The target is a bacterial DUF2007 domain-containing protein.

Target sequence: MAKLSSVGTIYNAPIRVDYNNGDFDKAEDTLKKSKIAIVGRNVASITPYHATIFVNLEDEANAKKILEGAGIKMYPVEPYF

Starting antibody Fv, with heavy (HC) and light (LC) chains each numbered sequentially: VH: QVQLQESGAEVMKPGASVKISCKATGYSITSDPTEWVKQRPGHGLEWIGEINPGVDIIYYNEKFKGKATFTADTSSNTAYMQLSSLTSEDSAVYYCARDDDGEDYWGQGTTLTVSS VL: DIELTQSPATLSVTPGDSVSLSCRASQSVNDDFHWYQQKSHESPRLLIKYVSTLESGIPSRFSGSGSGTDFTLSINSVETEDFGMYFCQQGWNKSVTFGGGTKLEIK

Co-folded model of the target and the binder:
């Protein structure tokens, strides 16, 4: 998990979505439109086929609010991926 | 057809406040954020911030916090920017723009002149 | 703030010339980088979004390239309607800034 600097430093907050149903692409587009920096991503190669989008920690609440408003299902994030 | 219509030019005295409107047609201001941009000769374009009424999110450029206040009336599909405590530095053309993968539609601009 | 430095400030050309306009960012803006045209007494007009994607209705003589901190707008065979101001813009992480502009003028 990255650490926050004095200006715009990134602490990663993970957001887990479906990969194979178009939600990952829609989530990225939706976050970019709202000027939320996407600072990393990880895509599962096996079932369940989920993607994790990483945003700055200070953006987590807004990112989730935006994705919920776009109808994107989010899953709990497991520790120690 | 997408269009943004801003309110007319303003001449104001220092210390006053002004409210600029940006009426959108052809789309809902709850679907795409509204950007506000300042343009002065010799200072180029400055982003003031954005309002996204669909998710109740507002971003301000730090330089304009305390100067600019954004509101929106979704029933009239109109975004507003209020500028307070006007000085001569606030004399500029002010644009609203739709953010849909870039600022693809812009208002015509509102000229603000602040003079004593 | 991420500063955008455009060069040259003025570019004098004859119609038919091919030109490149430069924009350099003070730090990486990833791909959140766009180009605008502004003609005298008009609002800005989006030309290119996300570095290289041409906005609908923009002639194919315009193209964009670059990555990270160095970006280029290219105009292949300048036409008379292309003269005006050109601005770059970045929007990385809620930090929107514009370059100072390049004036494209007739020689």
């Amino acid at each position: 998990m990255a650490k926050l600097s004095s200006v715009g430093t990134i602490y990663n907050a993970p957001i887990r979505v479906d990969y194979n149903n178009g939600d990952f692409d829609k989530a990225e587009d939706t976050l970019k439109k709202s000027k939320i920096a996407i600072v990393g991503r990880n895509v599962a190669s096996i079932t369940p086929y989920h993607a994790t989008i990483f945003v700055n920690l200070e953006d987590e609440a807004n990112a989730k609010k935006i994705l919920e408003g776009a109808g994107i299902k989010m899953y709990p994030v497991e520790p120690y991926f | 057809q997408v269009q943004l219509q801003e309110s007319g030019a303003e001449v104001m005295k220092p210390g006053a406040s002004v409210k600029i409107s940006c009426k959108a047609t052809g789309y809902s201001i709850t679907s795409d954020p509204t950007e506000w941009v300042k343009q002065r000769p010799g200072h180029g374009l400055e982003w003031i911030g954005e309002i996204n009424p669909g998710v109740d999110i507002i971003y301000y450029n730090e330089k304009f916090k305390g100067k600019a206040t954004f509101t929106a009336d979704t029933s009239s599909n109109t975004a507003y920017m209020q500028l307070s405590s006007l000085t001569s530095e606030d004399s500029a053309v002010y644009y609203c723009a739709r953010d849909d993968d870039g600022e693809d539609y812009w208002g015509q601009g509102t000229t603000l002149t602040v003079s004593s | 703030d991420i500063e955008l430095t455009q060069s040259p400030a003025t570019l004098s050309v004859t119609p038919g010339d091919s030109v490149s306009l430069s924009c350099r960012a003070s730090q990486s803006v990833n791909d959140d980088f766009h180009w605008y045209q502004q003609k005298s007494h008009e609002s800005p007009r989006l030309l290119i979004k996300y570095v290289s994607t041409l906005e609908s209705g923009i002639p194919s003589r315009f193209s964009g390239s670059g990555s990270g901190t160095d970006f280029t707008l290219s105009i292949n065979s300048v036409e008379t309607e292309d003269f005006g101001m050109y601005f770059c813009q970045q929007g990385w992480n809620k930090s929107v800034t514009f370059g100072g502009g390049t004036k494209l003028e007739i020689k």

All structures and binding effects here come from computation rather than measurement.

Problem. Do HC S28->T and LC D31->E undermine what the starting design already does well?

Solution. No, the candidate is predicted to keep pace, and the starting design stays. HC position 28 makes no steady target contact either way. LC D31, in CDR-L1, forms a salt bridge with target K32 that the longer glutamate does not keep, so this bridge seems dispensable here.

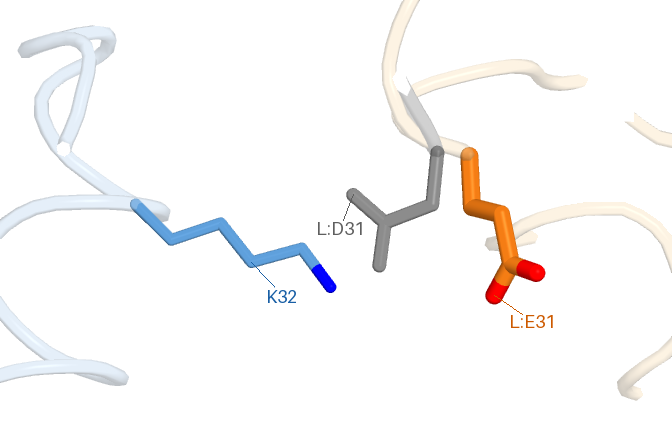
LC D31->E beside target K32, with the old side chain gray, the new one orange and target residues blue. In every panel, a dashed line is a polar contact in that particular model; the discussion ignores those that don't recur across predictions.

Problem. Would HC P33->D with LC N93->T disrupt binding?

Solution. Yes, predicted binding is severely disrupted, and the candidate cannot be placed reliably. HC P33 only grazes target K33, while LC N93, in CDR-L3, rests against target A37 and hydrogen-bonds to target N56. The shorter, branched threonine may miss that bond, but either substitution could be responsible.

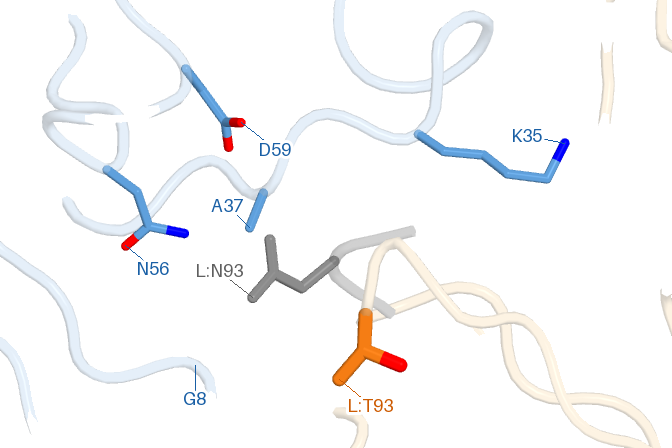
LC N93->T laid onto the earlier pose, near target K35, A37 and N56.

Problem. Would HC D99->Y with LC N93->G help or hurt the interaction?

Solution. Hurt, and badly, in the prediction, which finds no convincing binding arrangement. Tyrosine lacks the charge for the salt bridge from HC D99, in CDR-H3, to target K35. Glycine has no side chain to offer target A37 and N56. The two effects cannot be separated.

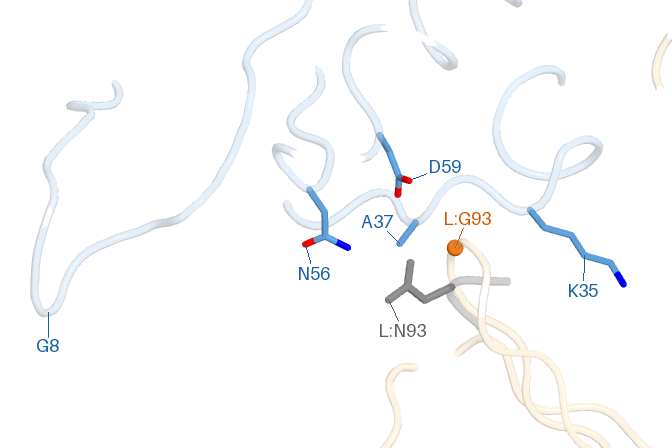
LC N93->G near target K35, A37 and N56.

Problem. Would the HC E50->L variant hurt the binder's grip?

Solution. No, it is predicted to improve it, and becomes the best design so far. This CDR-H2 position trades a salt bridge with target K35 for packing against target S34 and K35. Lysine has a long hydrocarbon stem, and with HC E35 still meeting its charge, covering that stem may be worth more than another acid. Elsewhere, HC Y59 gains a hydrogen bond to target N62, while HC D101 comes near the like-charged target D29.

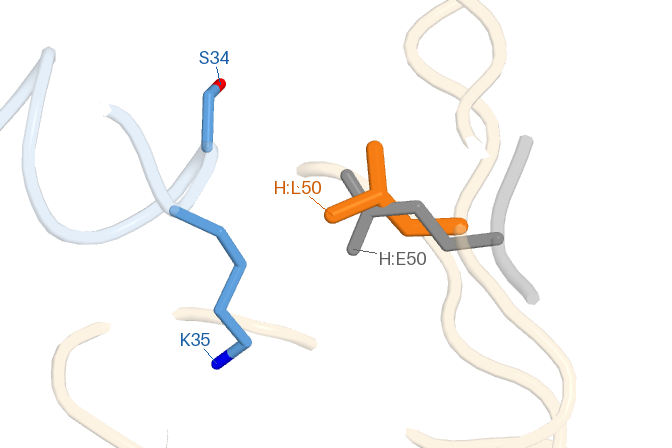
HC E50->L beside target S34 and K35.

Problem. Do HC P33->E and LC K94->N undermine the best design so far?

Solution. Yes, predicted binding falls sharply, with no dependable pose. HC P33 now lies against target K33. LC K94, in CDR-L3, packs against target K35, shares a backbone hydrogen bond with it and forms a salt bridge with target D59. Asparagine lacks lysine's charge and reach, though the new HC acid may also contribute.

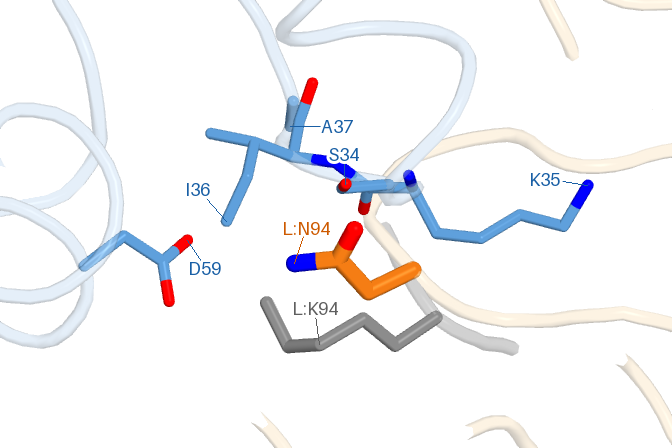
LC K94->N laid onto the earlier pose, near target K35, I36 and D59.

Problem. Would HC D56->G with LC Y50->R disrupt binding?

Solution. No, modelled binding looks undisturbed, though the pair is not kept. The arginine, in CDR-L2, lies against target K32 as tyrosine did, but brings like charges together. HC positions 55 and 56 lose their backbone hydrogen bonds to target K65, and HC P33 leaves target K33. In possible compensation, HC E103 gains a salt bridge with target K35, and HC D101 moves away from target D29.

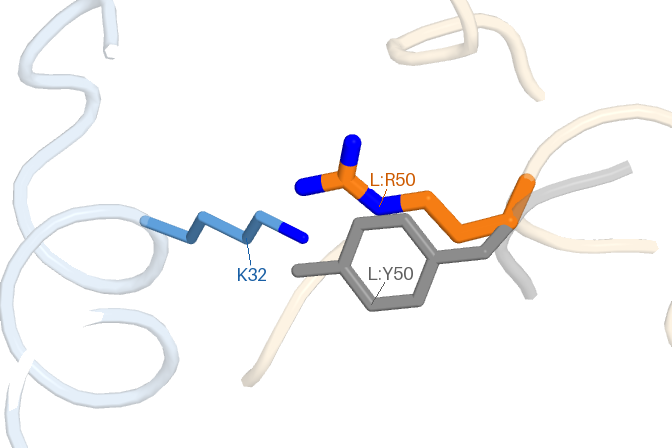
LC Y50->R beside target K32.

Problem. Would HC D99->W with LC Y50->Q help or hurt?

Solution. Neither, really, according to the prediction, so neither is kept. Since HC L50 arrived, HC D99 only brushes target K33 and K35, leaving little to lose. Tryptophan packs against target K35, while the glutamine largely lets go of target K32. These changes may cancel, or both may be minor.

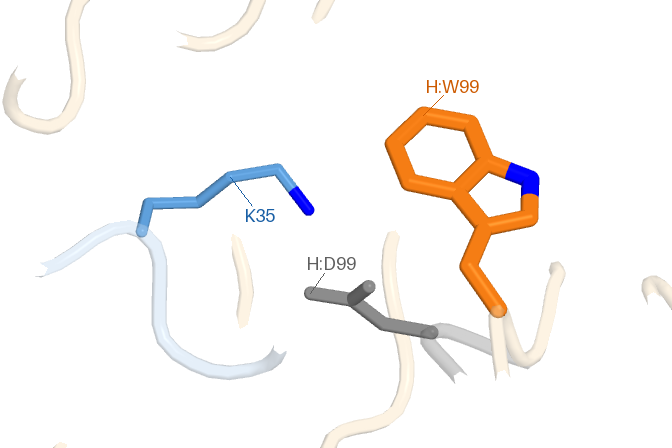
HC D99->W beside target K35, with the old binder laid onto the new pose.

Problem. Would the LC Y50->W variant hurt the binder's grip?

Solution. No, predicted binding holds steady, and tyrosine stays. Both rings rest against target K32, and the larger one finds no new partner. With arginine and glutamine also tolerated in their pairs, this position looks permissive.

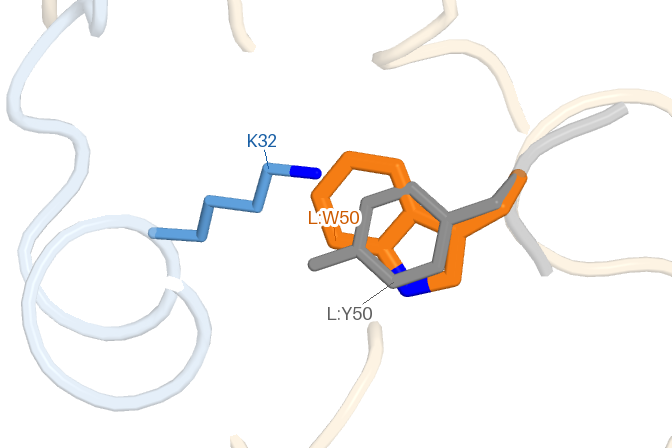
LC Y50->W beside target K32.

Problem. Do LC N30->L and LC D32->F undermine the best design so far?

Solution. Yes, heavily: the prediction no longer settles on a pose. Neither original residue touches the target steadily, so lost contacts do not explain this. Two hydrophobic side chains might reshape CDR-L1 or crowd its neighbors.

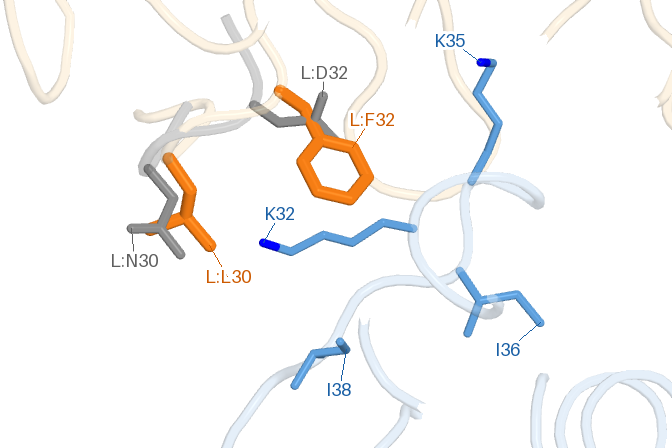
LC D32->F and LC N30->L near target K32, K35, I36 and I38.

Problem. Would HC E35->D with LC N93->F disrupt binding?

Solution. Yes, predicted binding is far poorer and the pose uncertain. HC E35, in CDR-H1, forms a salt bridge with target K35, and aspartate may be too short to keep it. Phenylalanine may be too bulky where LC N93 meets target A37. Either could account for the drop.

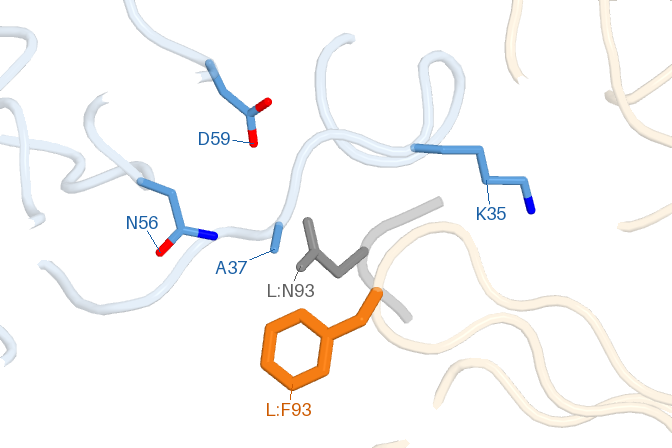
LC N93->F near target K35, A37 and N56.

Problem. Would HC Y59->F with HC D99->N help or hurt?

Solution. Help, the prediction says, and both join HC L50 in the best design so far. Losing its hydroxyl, the CDR-H2 ring gives up a hydrogen bond to target N62 but packs against it, still touching target I36. HC N99 packs against target K33 and hydrogen-bonds to its backbone, as an amide can and a charged aspartate cannot. HC E103 also gains a salt bridge with target K35, and HC D101 leaves target D29. Neither substitution can be credited alone.

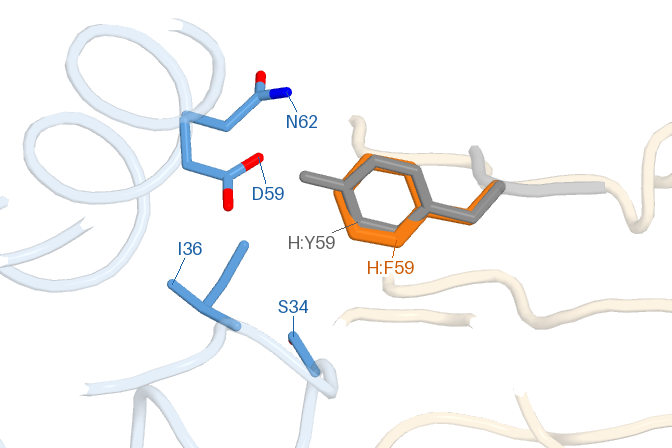
HC Y59->F near target S34, I36 and N62.

Problem. Would the HC P33->F variant hurt the binder's grip?

Solution. No, binding is expected to hold steady, and the substitution is not adopted. In CDR-H1, proline touches only target K33, whereas phenylalanine also reaches target S34 and I66, and LC Y50 regains target K32. However, HC L50 and E103 lose their contacts with target K35, and HC N52 loses a hydrogen bond to target S34. Gains and losses appear to balance.

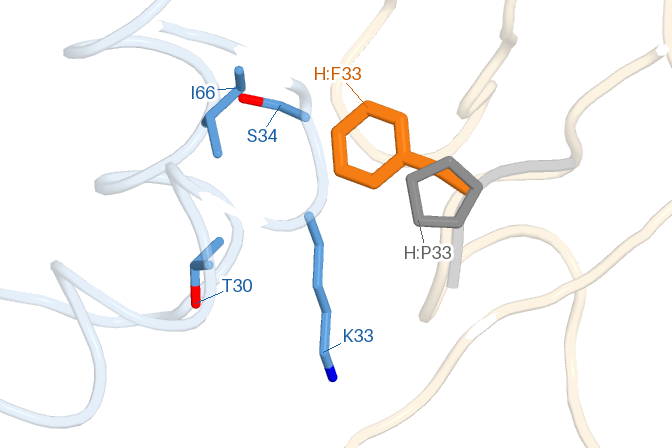
HC P33->F among target K33, S34 and I66.

Problem. Does HC P33->F combined with LC G91->Q undermine the best design so far?

Solution. No, it builds on it in the prediction, and both are carried forward. The ring again covers target K33, S34 and I66. In CDR-L3, where glycine hardly reached target K35, glutamine packs against it and hydrogen-bonds both to it and to the backbone of target K32. LC D32 and Y50 also engage target K32, although HC N99 releases target K33, HC N52 releases target S34 and HC D101 returns near target D29. Since phenylalanine alone changed little, glutamine appears to supply the gain, at least in its company.

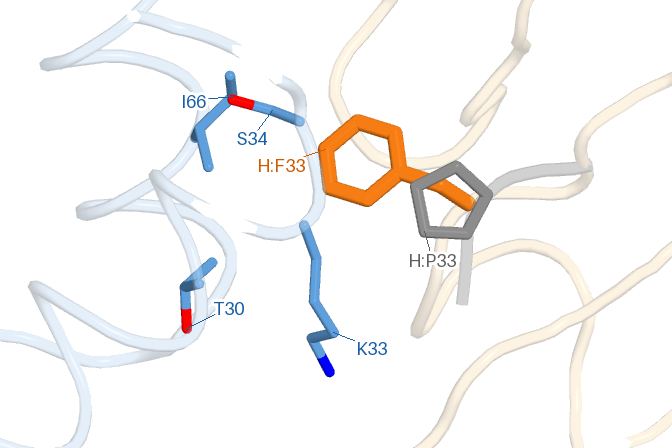
HC P33->F among target T30, K33, S34 and I66.

Problem. Would LC D31->E with LC V96->E disrupt binding?

Solution. Yes, predicted binding drops steeply, without a trustworthy pose. LC D31 bridges to target K32, but the same swap was tolerated earlier, so suspicion falls on LC V96, which packs against target K35. An acid might seem to suit lysine, yet this snug spot probably needs a nonpolar side chain.

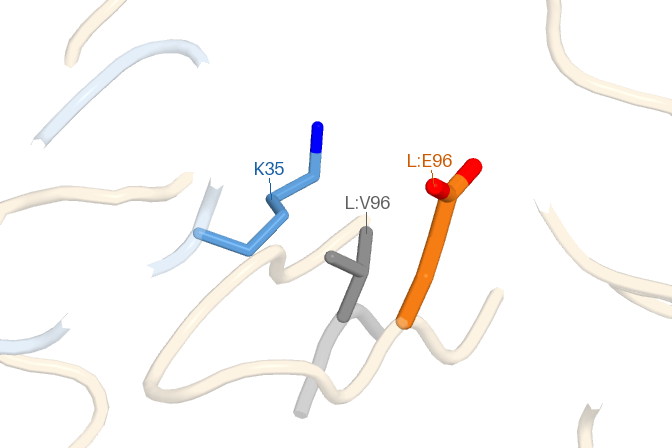
LC V96->E beside target K35.

Problem. Would LC Q91->R help or hurt?

Solution. Hurt, greatly, as modelled, and no credible pose remains. Glutamine hydrogen-bonds to target K35 and the backbone of target K32. Arginine is longer, cannot accept a hydrogen bond from lysine and puts positive charge beside it, so repulsion and crowding are likely causes.

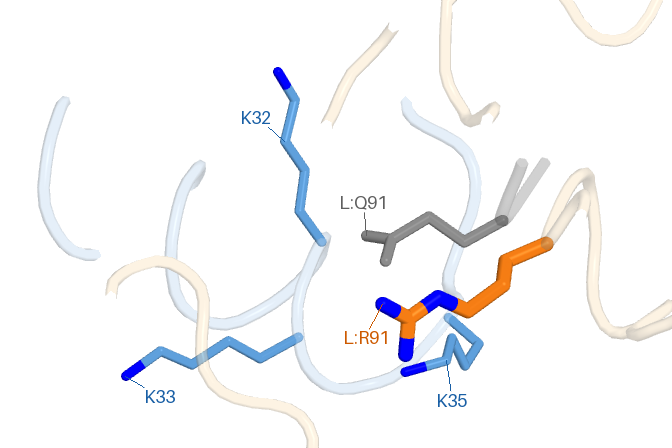
LC Q91->R near target K32, K33 and K35.

Problem. Would the variant with HC F33->H and LC W92->F hurt the binder's grip?

Solution. Yes, it is predicted to weaken binding. The more polar histidine loses target S34 and I66 and scarcely meets target K33. In CDR-L3, phenylalanine keeps target A37 but misses target V39, which tryptophan reaches. HC L50 also loses target S34, and LC D32 its bridge to target K32, though HC D101 leaves target D29. Thinner packing at both sites plausibly explains the decline.

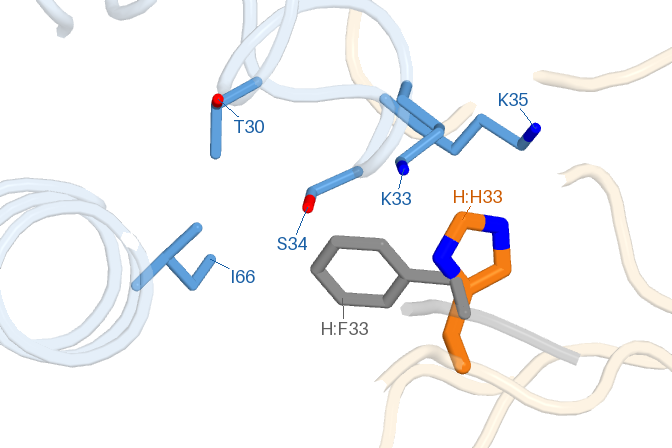
HC F33->H near target K33, S34 and I66.

Problem. Do LC Y50->R and LC N93->M undermine the best design so far?

Solution. Yes, predicted binding is much worse, with no reliable placement. LC Y50 lies against target K32, where arginine was tolerated earlier, making methionine the likelier cause. LC N93 touches target A37 and hydrogen-bonds to target N56 and, backbone to backbone, to target K35. Methionine is longer and lacks the amide.

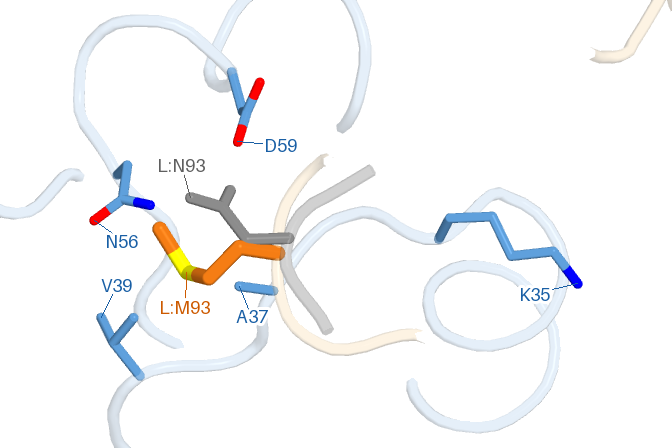
LC N93->M laid onto the earlier pose, near target K35, A37 and N56.

The best design overall carries HC P33->F, E50->L, Y59->F and D99->N, plus LC G91->Q. It is predicted to bind far better than the start, with a confidently modelled interface.

Final sequence: VH: QVQLQESGAEVMKPGASVKISCKATGYSITSDFTEWVKQRPGHGLEWIGLINPGVDIIFYNEKFKGKATFTADTSSNTAYMQLSSLTSEDSAVYYCARNDDGEDYWGQGTTLTVSS VL: DIELTQSPATLSVTPGDSVSLSCRASQSVNDDFHWYQQKSHESPRLLIKYVSTLESGIPSRFSGSGSGTDFTLSINSVETEDFGMYFCQQQWNKSVTFGGGTKLEIK

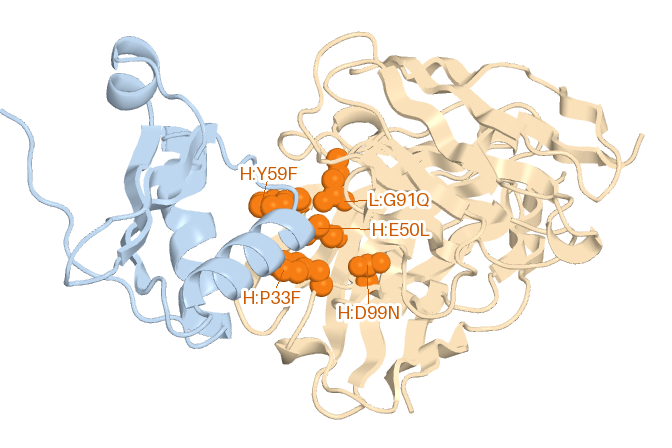
The whole final complex, with the target pale blue, the binder pale orange and side chains that differ from the start as orange spheres.

The predictions favor a binder that surrounds target K35 with mixed chemistry: an acid at HC 35, a neutral amide at LC 91, and nonpolar packing from HC W47, HC L50 and LC V96. Around this center, they favor hydrophobic side chains at HC 33, 55, 57 and 59 over target S34, I36, N62 and I66, and tryptophan at LC 92 over target A37 and V39. Charges are matched by HC D32 with target K33, LC D31 and D32 with target K32, and LC K94 with target E58 and D59.

LC N93 looks worth preserving, since every candidate replacing it fares far worse in the predictions, though always alongside another substitution. LC 50 and HC 99 appear more forgiving. The clearest thing to avoid is arginine at LC 91. Paired substitutions also caution against acids at HC 33 or LC 96, a shorter acid at HC 35, losing LC K94, and hydrophobic replacements at LC 30 and 32.